Designing a minibinder against heat shock protein 15

The starting design was a 64-residue minibinder that laid two helices against heat shock protein 15 from Gammaproteobacteria. All structures and outcomes described here were computed, and none was confirmed by experiment.

Target sequence: MDLNADTPLRVDRWLWFTRFYKTRTLAAAAVSGGHVRINGARARPGQRLQRGDVIEIIKGQLPYKMTVVASPERRGPAPEAQACYEECPAVIERRRQLHQQLKSDRLQMARTAGRPDKHTRRLLRQRNRED

Starting design: GEEEENAIADSLARGFLRRVKRIRARYAGESPETRERVEEMIYVMLPALHREVDAALERYRAAQ

In silico complex, binder last:
Amino acid sequence: MDLNADTPLRVDRWLWFTRFYKTRTLAAAAVSGGHVRINGARARPGQRLQRGDVIEIIKGQLPYKMTVVASPERRGPAPEAQACYEECPAVIERRRQLHQQLKSDRLQMARTAGRPDKHTRRLLRQRNRED
Amino acid sequence: GEEEENAIADSLARGFLRRVKRIRARYAGESPETRERVEEMIYVMLPALHREVDAALERYRAAQ
């Protein structure tokens, strides 16, 4: 009995209720900013979801891809939220790999905190040459 | 607390949404190619919003 699977819920509220974003307004910003796709197309503000829709988001430079199983009634605890979708396993693995790489990059940047040094200037020169 | 943190995040997110609305209106009469480049610009602005939110929340938490 999947009562919430047939209820049309706006994508920004669904993303908020399922805990992908801290607030509904942040979820709305992600939709408006082009970081949310529904069934391969850029999500429109106010677009409503159906069970079986495939959502792709970029959050913190990390990809997420999930299939809607249900629309929750509220922003509940994480287990309730996680029951409302099924994630794509390949994207889970890609996200894990990217997370490790970004974490490593942040630690490198923290070691050069403050003024740009020779290392940072080399990276900027290398980027310019690759064009 | 959590309510104050959400208010901080929402204030910044609403500012982002107002800025996006103004930018889209400014270029609404331009070519499809130009509007697409505007959308690409908006796309890269969102990470900056998230960094601003994270920084504001860090400052708030440190002041508690």

On the binder's first helix, E5, N6 and D10 made polar contacts with target K22, T23 and T25, while A9, A13, F16 and L17 lay along a target helix. On the second, E39 paired with target R42, and I42, Y43, L46 and P47 covered the target loop from G33 to H35. Farther along, H50 met target Y21, and L57 and R61 sat beside target K22. Each variant was made from, and compared with, the best design so far, called the parent sequence.

The first variant, D10Y/L17S, ranked far lower. D10 had hydrogen-bonded to target T23 and T25, and L17 had rested against target A28 and A29. The variant could not be placed reliably, and the effects of the two changes could not be separated.

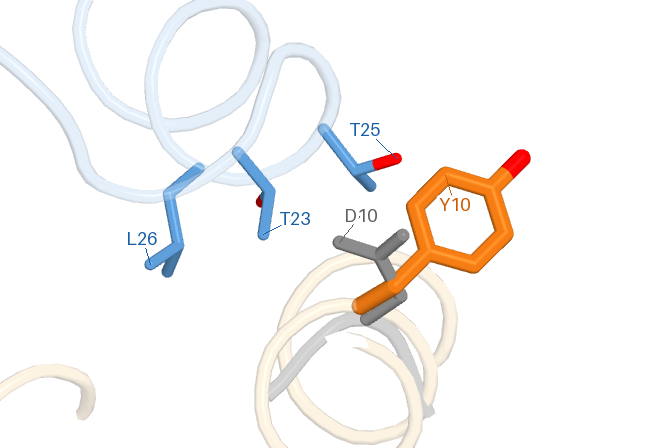
D10Y laid onto the parent's pose near target T23, T25 and L26, with the old side chain gray, the new one orange and target residues blue. Here and below, any dashes link polar atoms that lie close in one sampled model; the discussion ignores those that don't recur across predictions.

A9N was predicted to bind much worse. The alanine had nestled against target L26, and no dependable pose emerged with asparagine. A larger, polar amide probably fit poorly against that leucine.

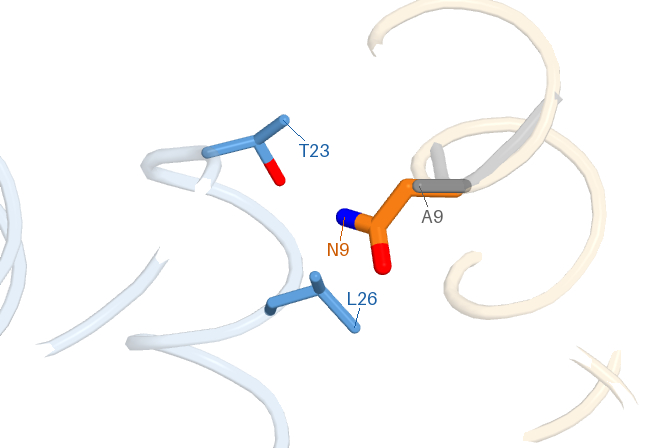
A9N laid onto the parent's pose beside target T23 and L26.

L46G underperformed in silico. Leucine had covered target A29, A30 and H35, whereas glycine only grazed H35, although binder F16 gained contact with target G33. Removing the side chain likely left a gap, and glycine also tends to destabilize helices.

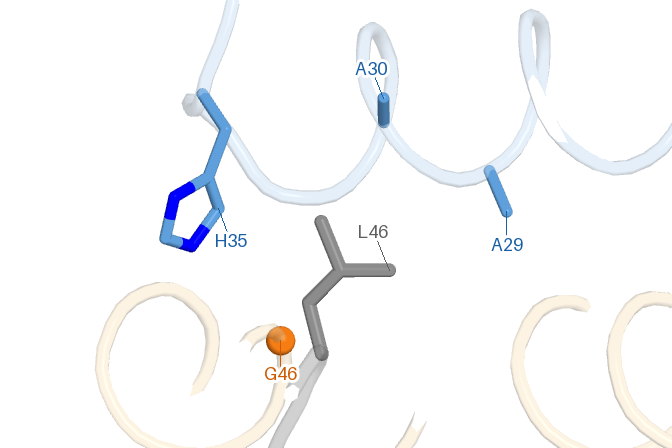
L46G with target A29, A30 and H35.

H50E ranked far higher and became the parent sequence. Histidine had leaned on target Y21, while glutamate instead hydrogen-bonded to the backbone of target G60, and binder F16 picked up target G33. A carboxylate is a good acceptor for a backbone NH, so it may have anchored the second helix to this loop.

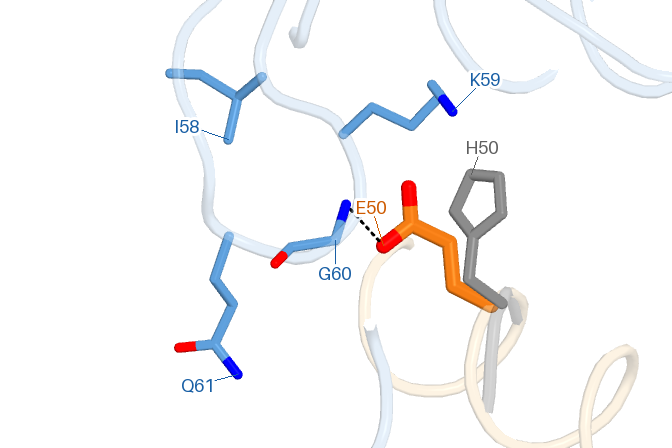
H50E near target I58, K59, G60 and Q61, with the old binder laid onto the new pose.

The predicted effect of L57Y was strongly negative. Leucine had lain against target K22, but tyrosine found no lasting partner, and the binder shifted. The ring may have been too bulky to take leucine's place along the lysine's carbon chain.

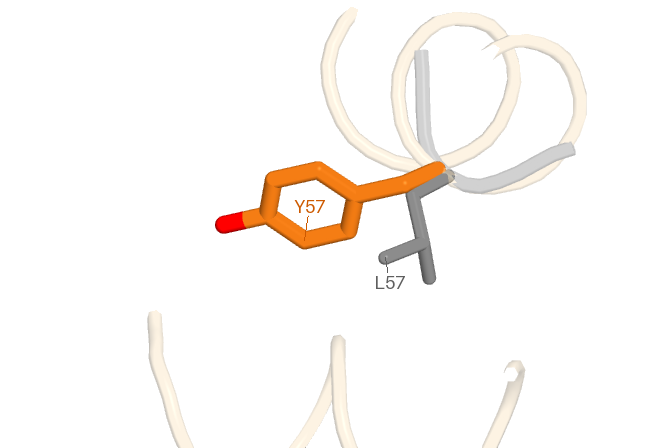
L57Y, with the old binder laid onto the new pose and no target residue close enough to draw.

D10E/D54N ranked far lower. Glutamate still touched target T23 and T25 but lost the hydrogen bond to T23, and binder F16 left target G33. Position 54 had no stable contact before or after. Aspartate's shorter reach may have suited the threonines, though D54N could also have contributed.

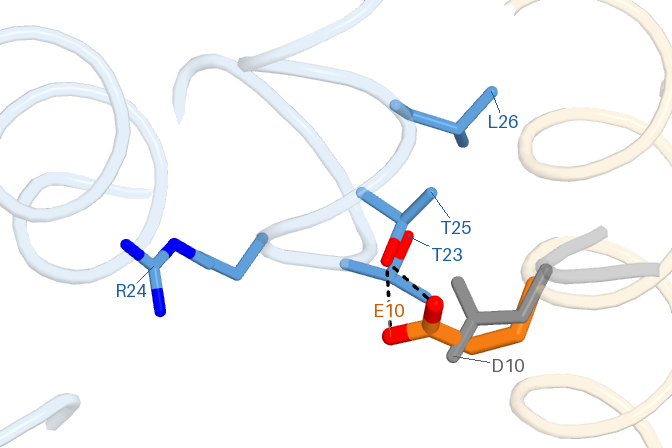
D10E with target T23, R24, T25 and L26.

L57K was computed to be highly unfavorable, and no reliable pose was found. It put a positive charge where leucine had touched target K22, so repulsion was plausible. Together with the tyrosine result, this suggested a preference for a moderately sized aliphatic side chain.

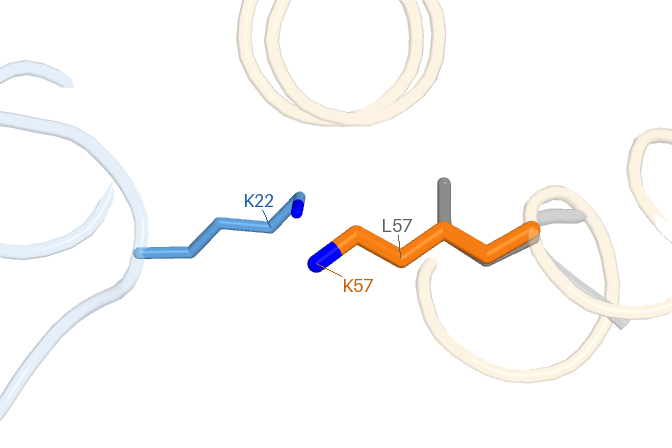
L57K laid onto the parent's pose beside target K22.

L17F underperformed by a wide margin in silico. Leucine had fitted against target A28 and A29, and with phenylalanine the binder's placement became uncertain. Both residues are hydrophobic, so shape probably mattered against this shallow alanine surface.

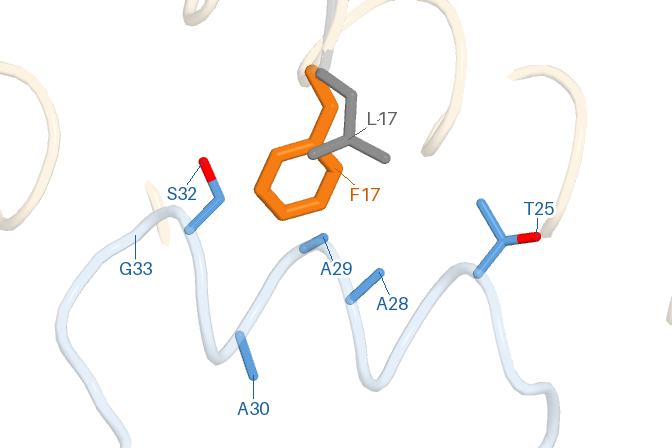
L17F laid onto the parent's pose near target A28, A29 and S32.

E39Q was predicted to bind worse. The salt bridge to target R42 gave way to simple packing, and glutamine hydrogen-bonded to the backbone of target G33. That neutral bond apparently did not repay the loss of the charge pair.

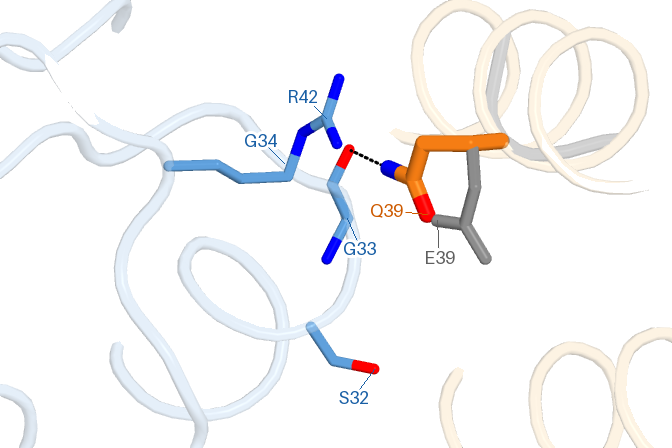
E39Q near target G33 and R42, with the old binder laid onto the new pose.

E5Y ranked much lower. Tyrosine rested on target K22 in place of the salt bridge, and binder L57 and R61 no longer met that lysine. The ring may have disturbed how both helices gathered around it.

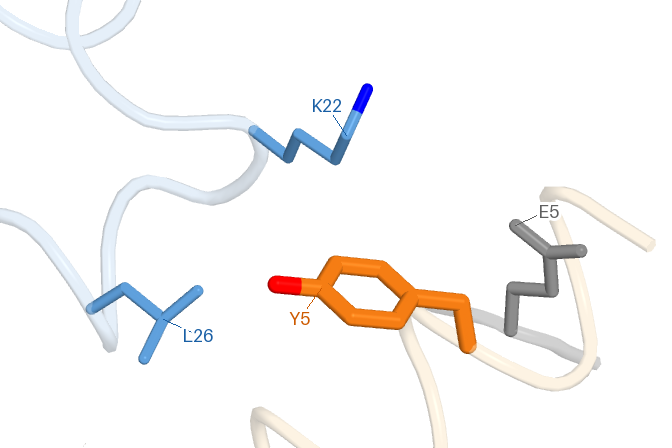
E5Y with target K22 and L26.

V44R/P47I outperformed the parent sequence in silico, and both changes were carried forward. Proline had touched target H35, whereas isoleucine reached target Q61, and binder L46 took over from F16 against target G33. Position 44 made no lasting contact in either form. Replacing a proline could have regularized the helix while adding nonpolar surface, but neither change was tested alone.

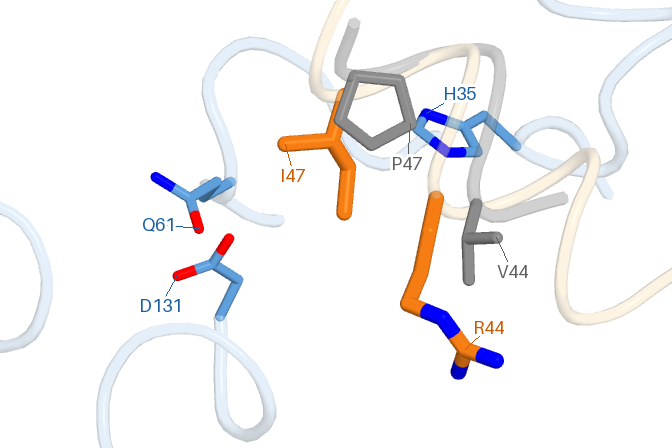
V44R/P47I with target H35, Q61 and D131.

For A13D, the predicted effect was strongly negative. Alanine had sat against target T25 and L26. Aspartate hydrogen-bonded to target T23 and T25, but with the binder in a different pose. A charged group probably could not fit the original snug site, a reminder that new hydrogen bonds need not improve a design.

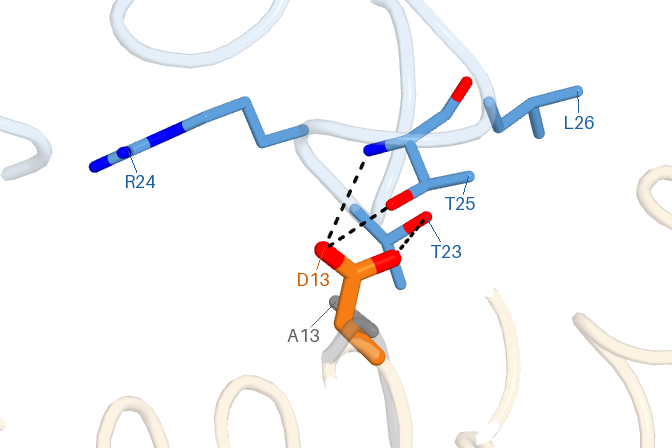
A13D near target T23, T25 and L26, with the old binder laid onto the new pose.

E50K ranked far lower and yielded no trustworthy pose. Lysine reversed the charge and could not accept a hydrogen bond from the backbone of target G60, which supported the idea that this site suited a carboxylate.

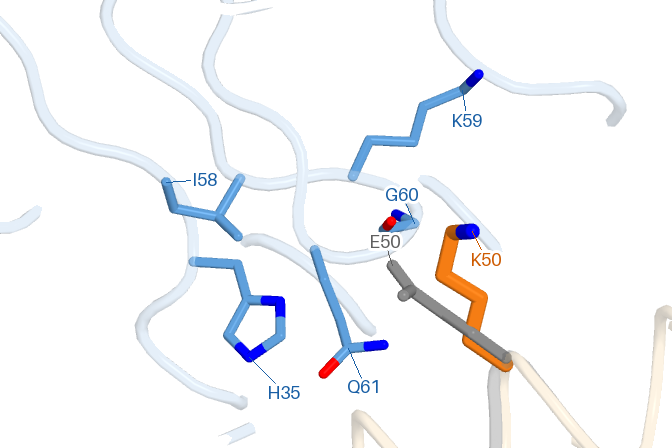
E50K laid onto the parent's pose near target K59, G60 and Q61.

E5S/R61E ranked about level with the parent sequence and was not kept. Serine replaced the salt bridge to target K22 with a hydrogen bond, and binder N6 also bonded to that lysine. R61E removed a positive charge from beside the lysine without forming a contact. Gains and losses may have cancelled, and the salt bridge appeared dispensable in this combination.

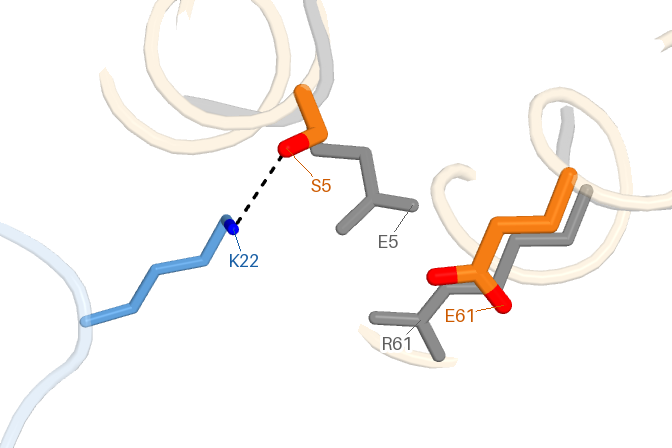
E5S/R61E with target K22.

The reversion E50H was computed to be unfavorable. Histidine returned to target Y21, the bond to the target G60 backbone disappeared, and the pose shifted. Glutamate's advantage thus persisted with R44 and I47 in place.

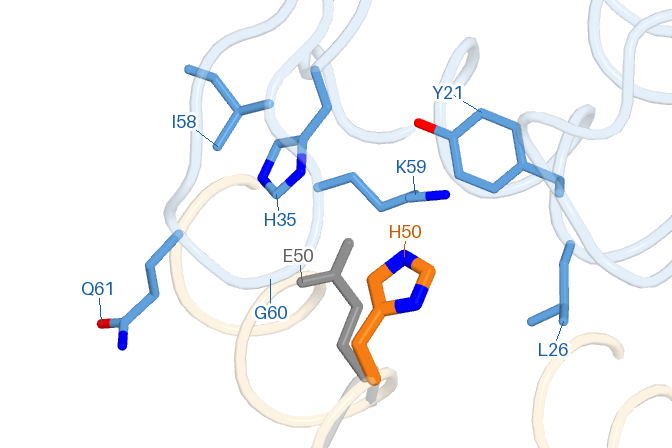
E50H with target Y21, G60 and neighboring residues.

N6H ranked lower. Both side chains touched target T23, but binder D10 lost its packing against target T25, which binder R14 now met, and I42 came off target G33. The larger ring may have unsettled the fit elsewhere, since its own contact did not explain the result.

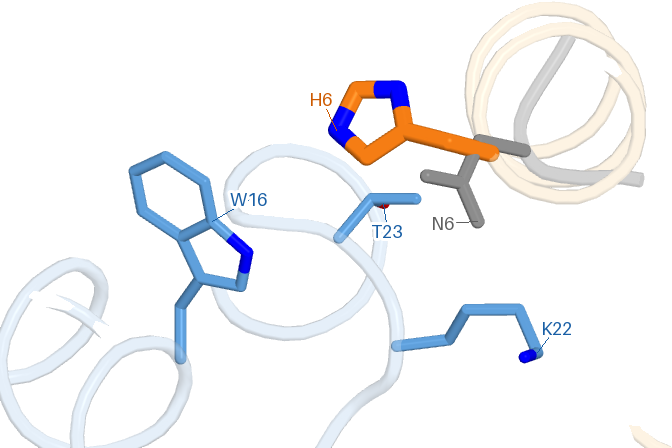
N6H with target W16, K22 and T23.

R24Y/L46Q had a roughly neutral predicted effect, leaving the parent sequence in place. Binder R24 had hydrogen-bonded to target S32 while lying near the positive target R42, and tyrosine bonded to that arginine instead. Glutamine at 46 kept target A30 and H35 but lost A29 and G33. As the pose shifted, E39 gained packing against target R42, and I47 against target H35. Relief of repulsion may have offset the loss of leucine's contacts.

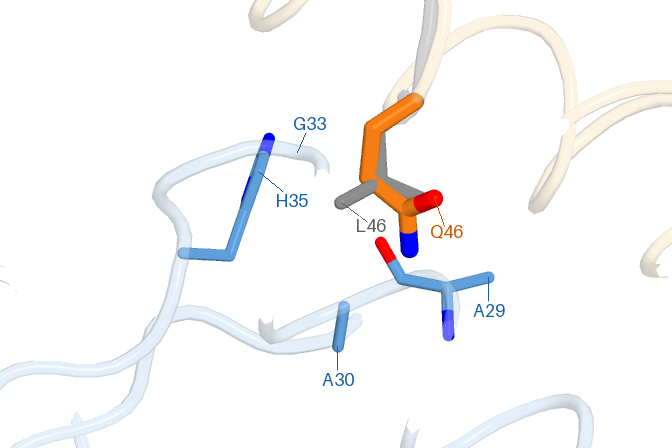
L46Q with target A29, A30, G33 and H35.

E5N/R51H was predicted to bind far worse. Asparagine lost the salt bridge to target K22 and formed nothing in its place, and L57 also left that lysine, though F16 regained target G33. Position 51 only brushed target Q61 either way. The losses at target K22 resembled those with E5Y and seemed the likelier cause, but R51H could not be excluded.

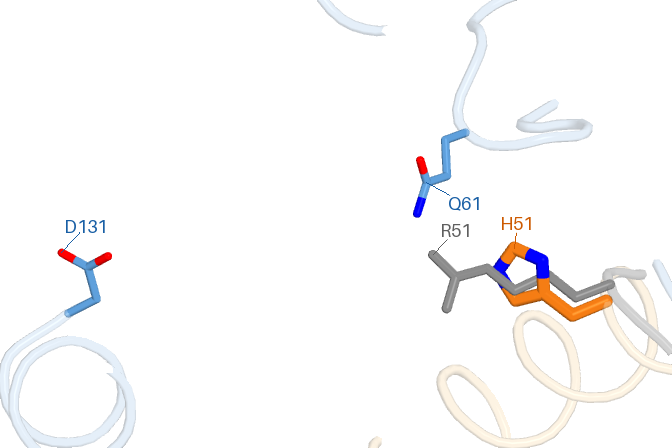
R51H with target Q61 and D131.

The best design overall carried V44R/P47I/H50E. It ranked far higher than the starting design, and its interface was predicted with confidence.

Final design: GEEEENAIADSLARGFLRRVKRIRARYAGESPETRERVEEMIYRMLIALEREVDAALERYRAAQ

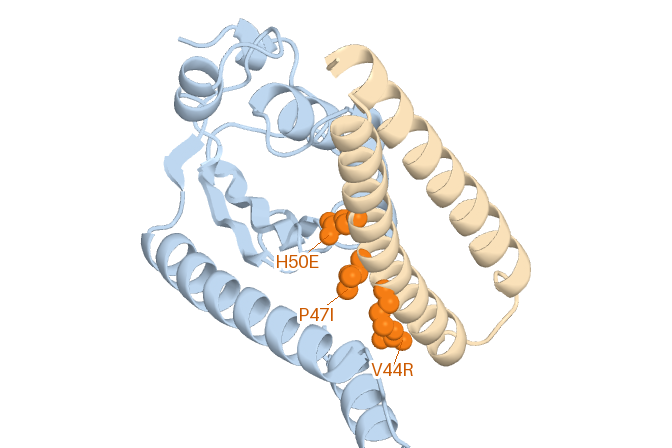
The whole final complex, with the target pale blue, the binder pale orange and the side chains of V44R/P47I/H50E as orange spheres.

Against this target, the predictions favored acidic binder residues at specific sites: glutamate at 50 for the target G60 backbone, glutamate at 39 for target R42, and probably aspartate at 10 for target T23 and T25. Around target K22 and T23, they favored leucine at 57, asparagine at 6 and a polar partner at 5, either glutamate or, alongside R61E, serine.

They also favored close nonpolar packing along the target helix, with alanines at 9 and 13 and leucine at 17. Position 46 called for a substantial side chain, either leucine or, alongside R24Y, glutamine. Isoleucine at 47 and arginine at 44 were favored as a pair. The changes to avoid, by these predictions, were larger polar residues at 9 and 13, aromatic rings at 5, 6, 17 and 57, glycine at 46, and lysine at 50 or 57.